# Editing an antibody against a bacterial DUF4911 protein

The target was a bacterial DUF4911 domain-containing protein: MATNCGTSETIKQRYRVDRSKIAFLRFIIEAYDGLAILTTLDSEAGFIELRIAPGCVRDVETILEDLEHDIMMEKVEI

The starting antibody Fv, numbered sequentially along each chain, was: VH: QVQLVQSGAEVKKPGSSVKVSCKASGGTSSSYILSWVRQAPGQGLEYLGWINIEYGMKKYNEKFKGRVTITADKSTSTAYMELSSLRSEDTAVYYCARQPGPGSSPNRDFYWGQGTMVTVSS VL: DVVMTQSPLSLPVTLGQPASISCRSSQSLLRSDGENALYWFQQRPGQSPRRLIYKDSNRLSGVPDRFSGSGSGTDFTLKISRVEAEDVGVYYCMQDFQSTITFGQGTKLEIK

All structures and binding changes here were computed by a model, not measured.

The first candidate, VH M57->S with VH Q99->E, was predicted to reduce affinity. VH M57, in CDR-H2, had rested against target R14, L41, F47 and V76, while VH Q99, in CDR-H3, only grazed target R16. The model could not place the variant reliably. Serine may have been too small and polar for that largely hydrophobic patch, though either edit could have contributed.

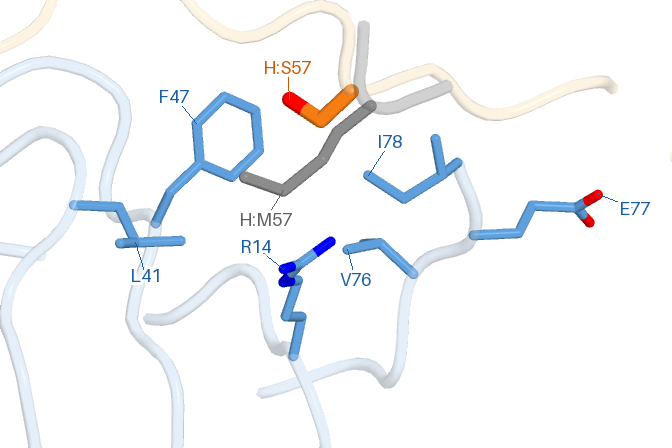
VH M57->S laid onto the starting pose near target R14, L41, F47 and V76, with the old side chain gray, the new one orange and target residues blue. Throughout, dashed lines are the polar contacts of just the one model drawn; the discussion ignores those that don't recur across predictions.

Introducing VH S31->N and VH N52->V into the starting design decreased its predicted affinity. VH S31, in CDR-H1, had touched target E44, and VH N52, in CDR-H2, had lain against target F47. No dependable complex emerged, so neither edit could be singled out.

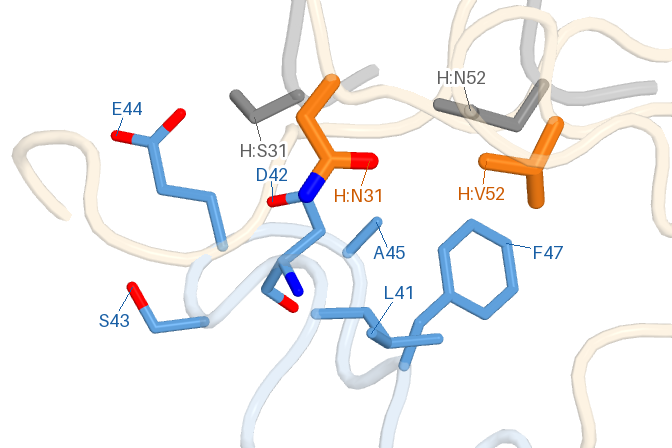
VH S31->N and VH N52->V laid onto the starting pose near target D42, E44 and F47.

With VH P102->W in CDR-H3, predicted binding improved greatly over the starting design. Proline had contacted target R16, D18 and M72 and shared a backbone hydrogen bond with R19. Tryptophan kept all of this and also reached target V17, M73 and E74, its broad ring apparently bridging two stretches of the target chain.

Elsewhere, VH N52 gained a hydrogen bond to target D42, VH R108 settled against target E44, and VL R31 met target M72. This candidate became the current lead.

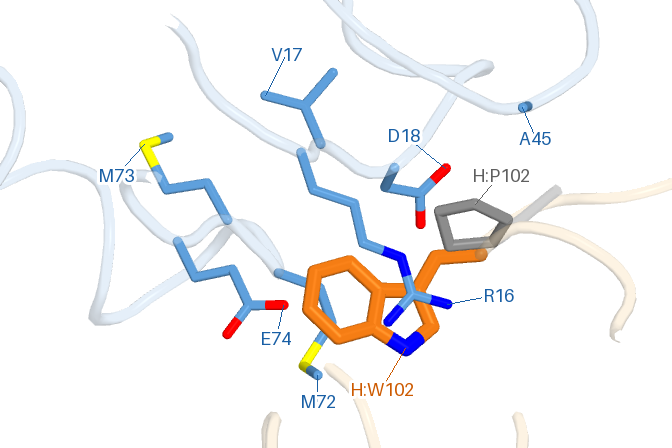
VH P102->W among target R16, V17, D18, M72, M73 and E74.

VH Q99->Y was an affinity-reducing edit in the prediction. Tyrosine pressed against target R16, which glutamine had only brushed, but VH W50 lost its own contact with that arginine. The new ring may have displaced a more useful interaction.

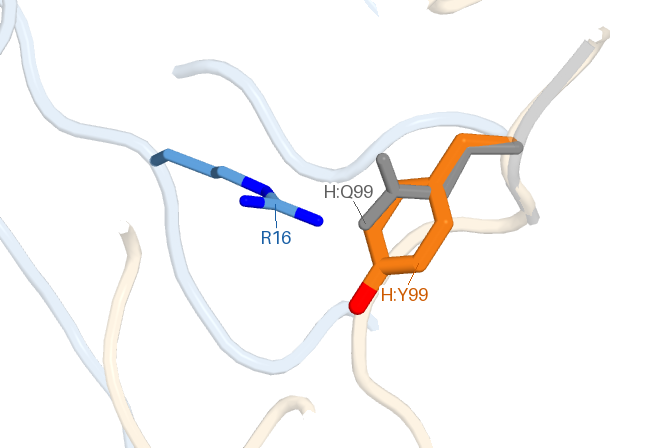
VH Q99->Y beside target R16.

Introducing VH M57->L and VH R108->G lowered the modelled affinity. Leucine kept target R14, F47 and V76 but traded L41 for I78. Glycine removed the packing and salt bridge between VH R108, in CDR-H3, and target E44, and VH W50 again lost target R16. Giving up the charge pair was a plausible cost, though not an isolated one.

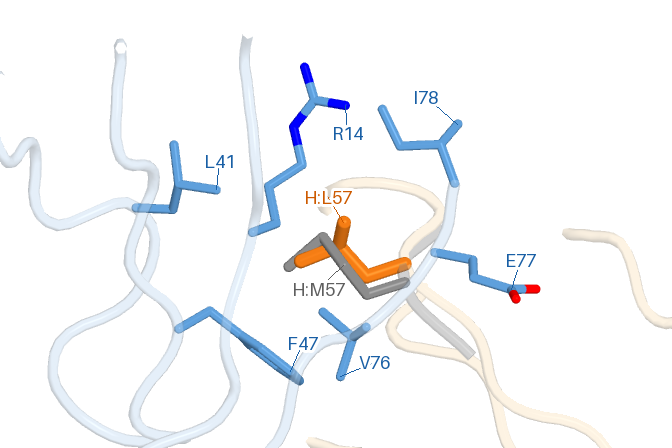
VH M57->L near target R14, L41, F47, V76 and I78.

With VH R108->P alone, predicted binding fell below that of the current lead. Proline made no lasting target contact, and new packing between VH K59 and target E74 did not compensate. This suggested that arginine's pairing with acidic target E44 mattered here, although proline could also have strained the loop.

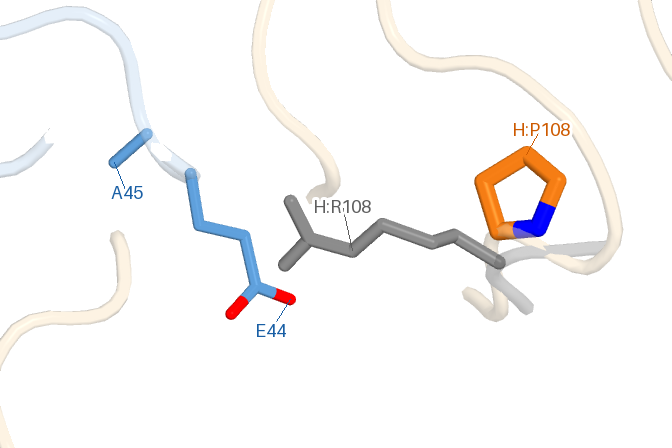
VH R108->P near target E44 and A45.

Together, VL D33->K and VL D96->E were predicted to enhance affinity. VL D33, in CDR-L1, had sat near the like charge of target D18, whereas lysine lay against target D70. In CDR-L3, VL D96 had scarcely reached target R16 and M72, and the longer glutamate formed a salt bridge with R16.

VL S32 also gained hydrogen bonds to target D70 and the H69 backbone, while VH R108 lost its packing against target E44 but kept the salt bridge. Better charge matching probably helped, though the two contributions could not be separated. Both edits entered the current lead.

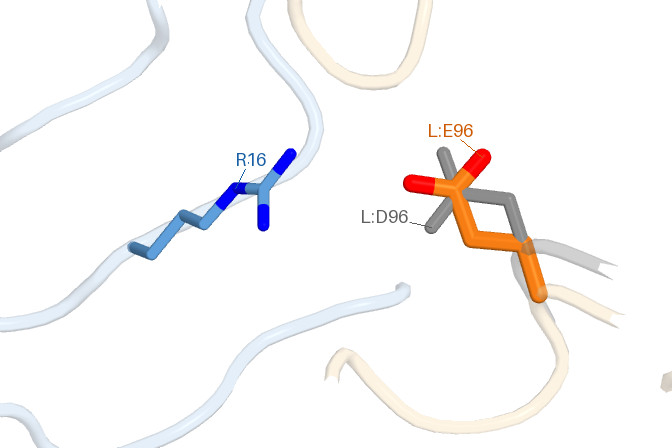
VL D96->E beside target R16.

Introducing VH S31->N and VL R31->Y sharply decreased predicted affinity. Asparagine hydrogen-bonded to target D42 and the L41 backbone, where serine had made only glancing contacts. Tyrosine, in CDR-L1, kept arginine's contact with target M72 and added D70 and I71. However, VH N52 lost its bond to target D42, and VL K33 left target D70. The contacts did not readily explain so large a drop, but removing a positive charge near an acidic stretch may have played a part.

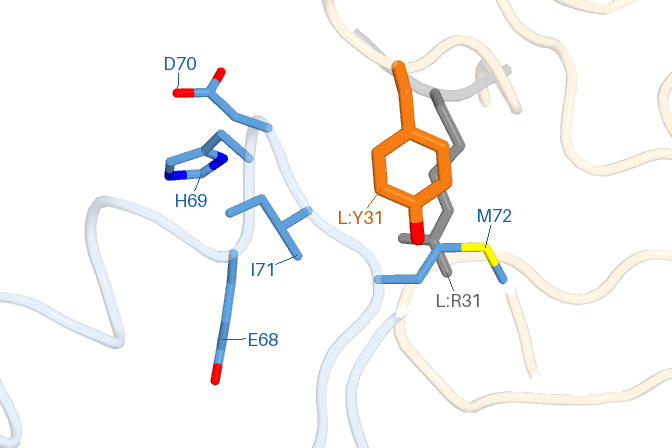
VL R31->Y near target E68, D70, I71 and M72.

When VH M57->L and VH R108->G were tried on the updated lead, predicted binding deteriorated again. Leucine held only target F47, where methionine had also reached R14 and V76, and glycine gave up the salt bridge to target E44. VH W50 lost target R16, and VL S32 lost its bonds to target H69 and D70. New hydrogen bonds to target R16 from VH P100 and VL S99 apparently did not make up for this.

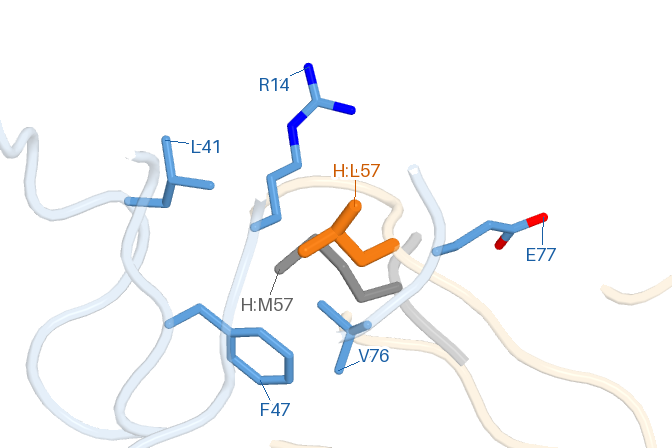
VH M57->L near target R14, L41, F47 and V76.

VH G101->I, in CDR-H3, was an affinity-enhancing edit in the model. Glycine had skimmed target E44 and A45, while isoleucine nestled against R19 and A45, probably covering surface that glycine left bare. VH W50 gained packing and a hydrogen bond with target E74, and VH Y55 shifted its packing from target L41 to F47. The gain came despite losing the VH K59 salt bridge to target E74 and the VH N52 bond to target D42. The edit joined the current lead.

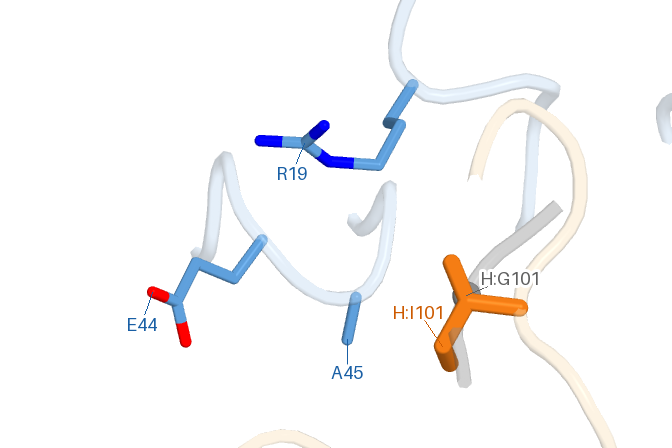
VH G101->I near target R19, E44 and A45.

Introducing VH N52->W and VL S99->Y greatly lowered the expected affinity. VH N52 had touched target F47, and VL S99, in CDR-L3, had hydrogen-bonded to target E74. Bulky rings may have crowded these sites, but the predicted complex was too uncertain to tell.

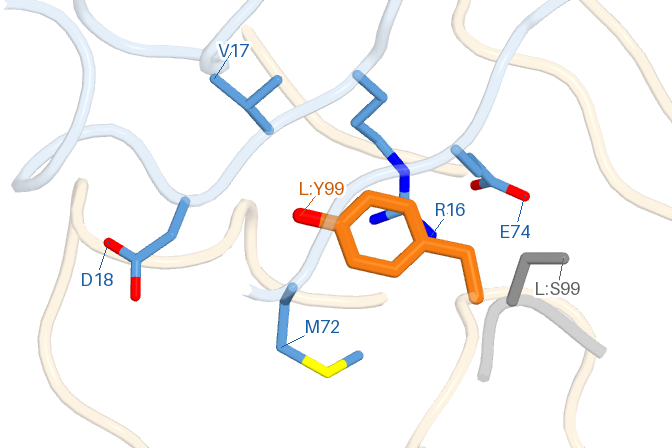
VL S99->Y laid onto the current lead's pose near target R16, M72 and E74.

With VH P100->E in CDR-H3, predicted binding fell far below that of the current lead. Proline had made no consistent target contact, glutamate only brushed target R16, and VL S32 lost a backbone hydrogen bond with target H69. These small changes left the result largely unexplained. Proline may have held the loop in shape for VH I101 and W102.

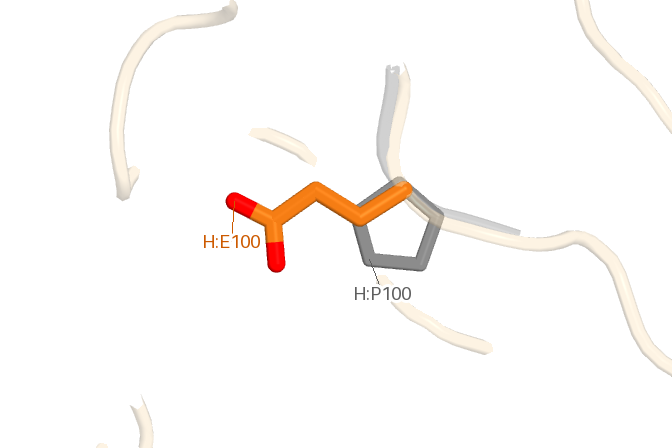
VH P100->E, with no target residue close enough to be drawn.

The candidate carrying VH Y55->D and VL S99->F was predicted to reduce affinity severely, and its pose was unresolved. VH Y55, in CDR-H2, had bonded to the target L41 backbone and leaned on D42 and F47. Aspartate would put a negative charge near target D42, while phenylalanine lacked the hydroxyl that VL S99 could offer target E74. Either could have been responsible.

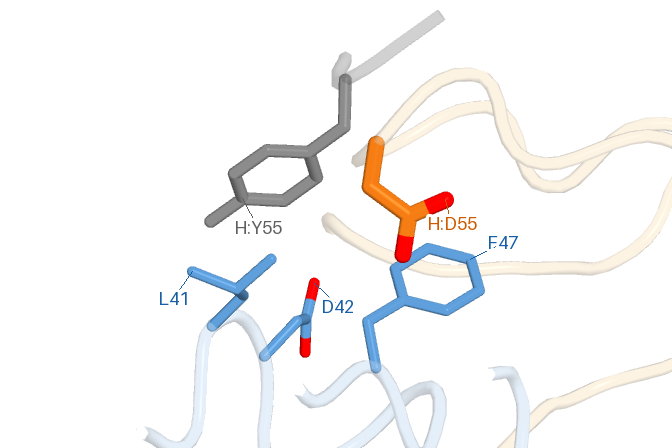
VH Y55->D laid onto the current lead's pose near target L41, D42 and F47.

Introducing VH Q99->E alone decreased predicted affinity. Glutamate turned a marginal contact with target R16 into a salt bridge, but VH Y55 lost target F47, framework residue VH Y60 lost target E77, and VL K33 came near the like charge of target K21. As with tyrosine here, a closer hold on target R16 seemed to cost contacts elsewhere.

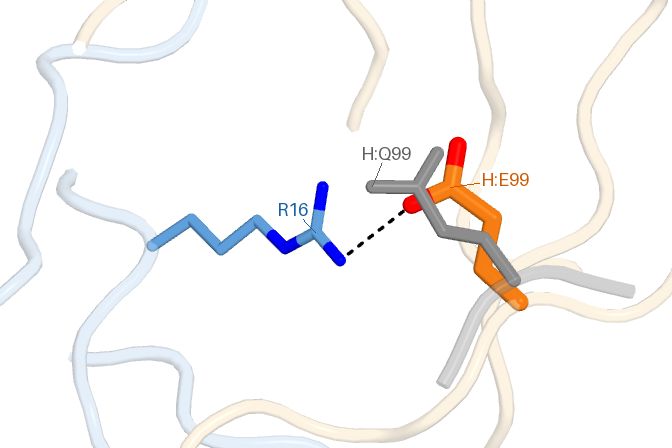
VH Q99->E beside target R16.

With VH W102->I, modelled binding deteriorated sharply against the current lead. Isoleucine kept target D18, M72 and the backbone bond with R19, but lost R16, V17, M73 and E74. VL E96 also slipped away from target M72. Hydrophobic character alone appeared insufficient without tryptophan's wide, flat surface.

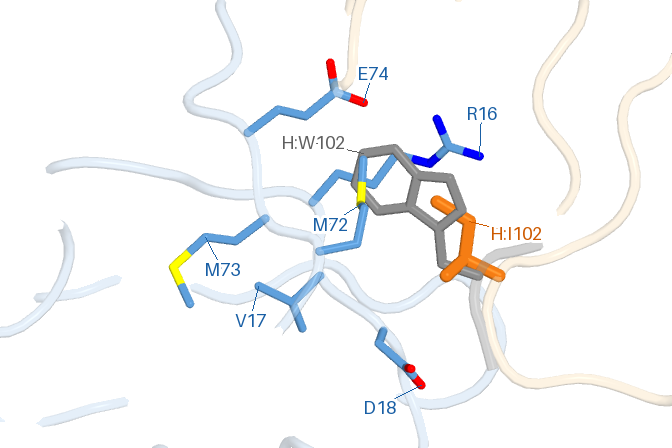
VH W102->I among target R16, V17, D18, M72, M73 and E74.

VH S31->A was predicted to be roughly affinity-neutral. Serine's hydrogen bond to target D42 gave way to alanine's packing against E44 and A45. VH Y55 switched its hydrogen bond from the target L41 backbone to D42, perhaps evening the exchange. The current lead kept its serine.

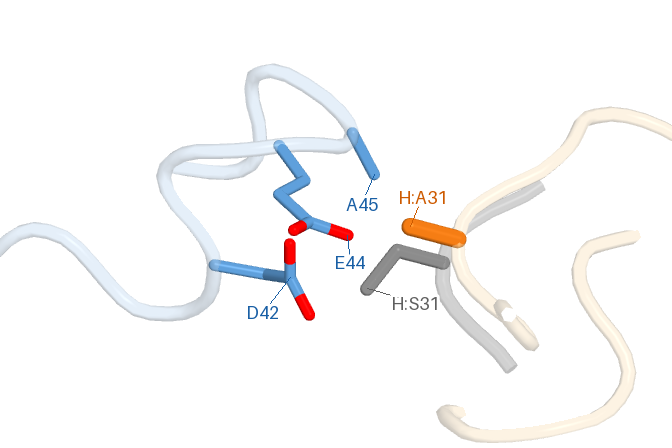
VH S31->A near target D42, E44 and A45.

Introducing VH S29->N in CDR-H1 left predicted affinity about the same. Serine had hydrogen-bonded to target E44, which asparagine hardly reached, and VL K33 drew near target K21. The bond seemed to contribute little, and the edit was not kept.

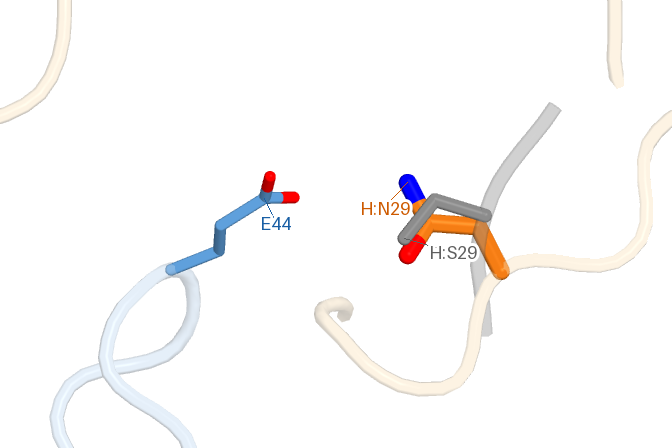
VH S29->N near target E44.

With VH S29->Y, predicted binding held about steady against the current lead, which stayed in place. Tyrosine had no stable target contact, again suggesting that the bond to target E44 was dispensable, perhaps because water could satisfy the same groups.

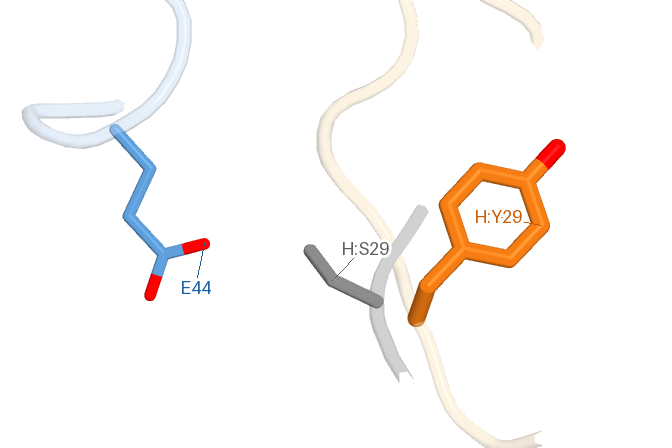
VH S29->Y near target E44.

The best design carried VH G101->I, VH P102->W, VL D33->K and VL D96->E. Its interface was confidently modelled, and it was predicted to bind far better than the start.

Its sequence was: VH: QVQLVQSGAEVKKPGSSVKVSCKASGGTSSSYILSWVRQAPGQGLEYLGWINIEYGMKKYNEKFKGRVTITADKSTSTAYMELSSLRSEDTAVYYCARQPIWGSSPNRDFYWGQGTMVTVSS VL: DVVMTQSPLSLPVTLGQPASISCRSSQSLLRSKGENALYWFQQRPGQSPRRLIYKDSNRLSGVPDRFSGSGSGTDFTLKISRVEAEDVGVYYCMQEFQSTITFGQGTKLEIK

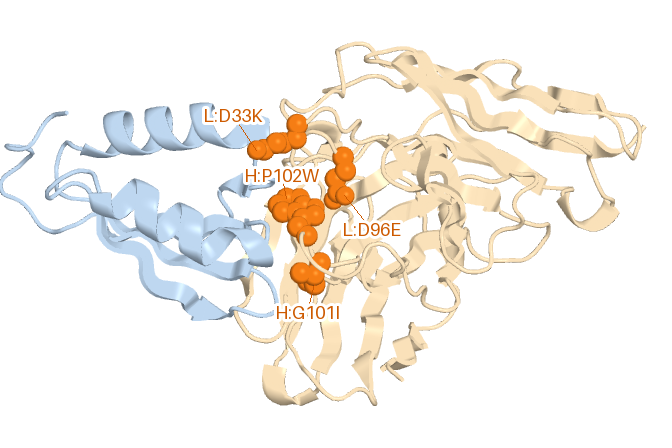
The final complex, with the target pale blue, the binder pale orange and side chains that differ from the start as orange spheres.

Above all, the predictions favored tryptophan at VH 102, spanning target R16 to D18 and M72 to E74, beside a hydrophobic isoleucine at VH 101 against target R19 and A45. A second patch, around target F47 and V76, was covered by the aromatic and hydrophobic VH I33, W50, Y55 and M57, together with the small VH N52. In VL, the predictions favored K33 and E96 as a pair, although the final pose showed VL E96 against target M72 without its earlier salt bridge. Small hydrogen-bonding serines at VL 32 and 99 met target D70 and E74, and the basic VL R31 met target E68 and M72.

The predictions disfavored shrinking VH W102, putting glutamate at VH 100, or reaching for target R16 with tyrosine or glutamate at VH 99. Replacing VH R108 also fared poorly, although it was not among the final contacts. So did replacing VH N52, Y55 or M57 or VL R31, or placing a ring at VL 99, all tested only in pairs. VH 29 tolerated asparagine and tyrosine, and VH 31 tolerated alanine, with no predicted gain.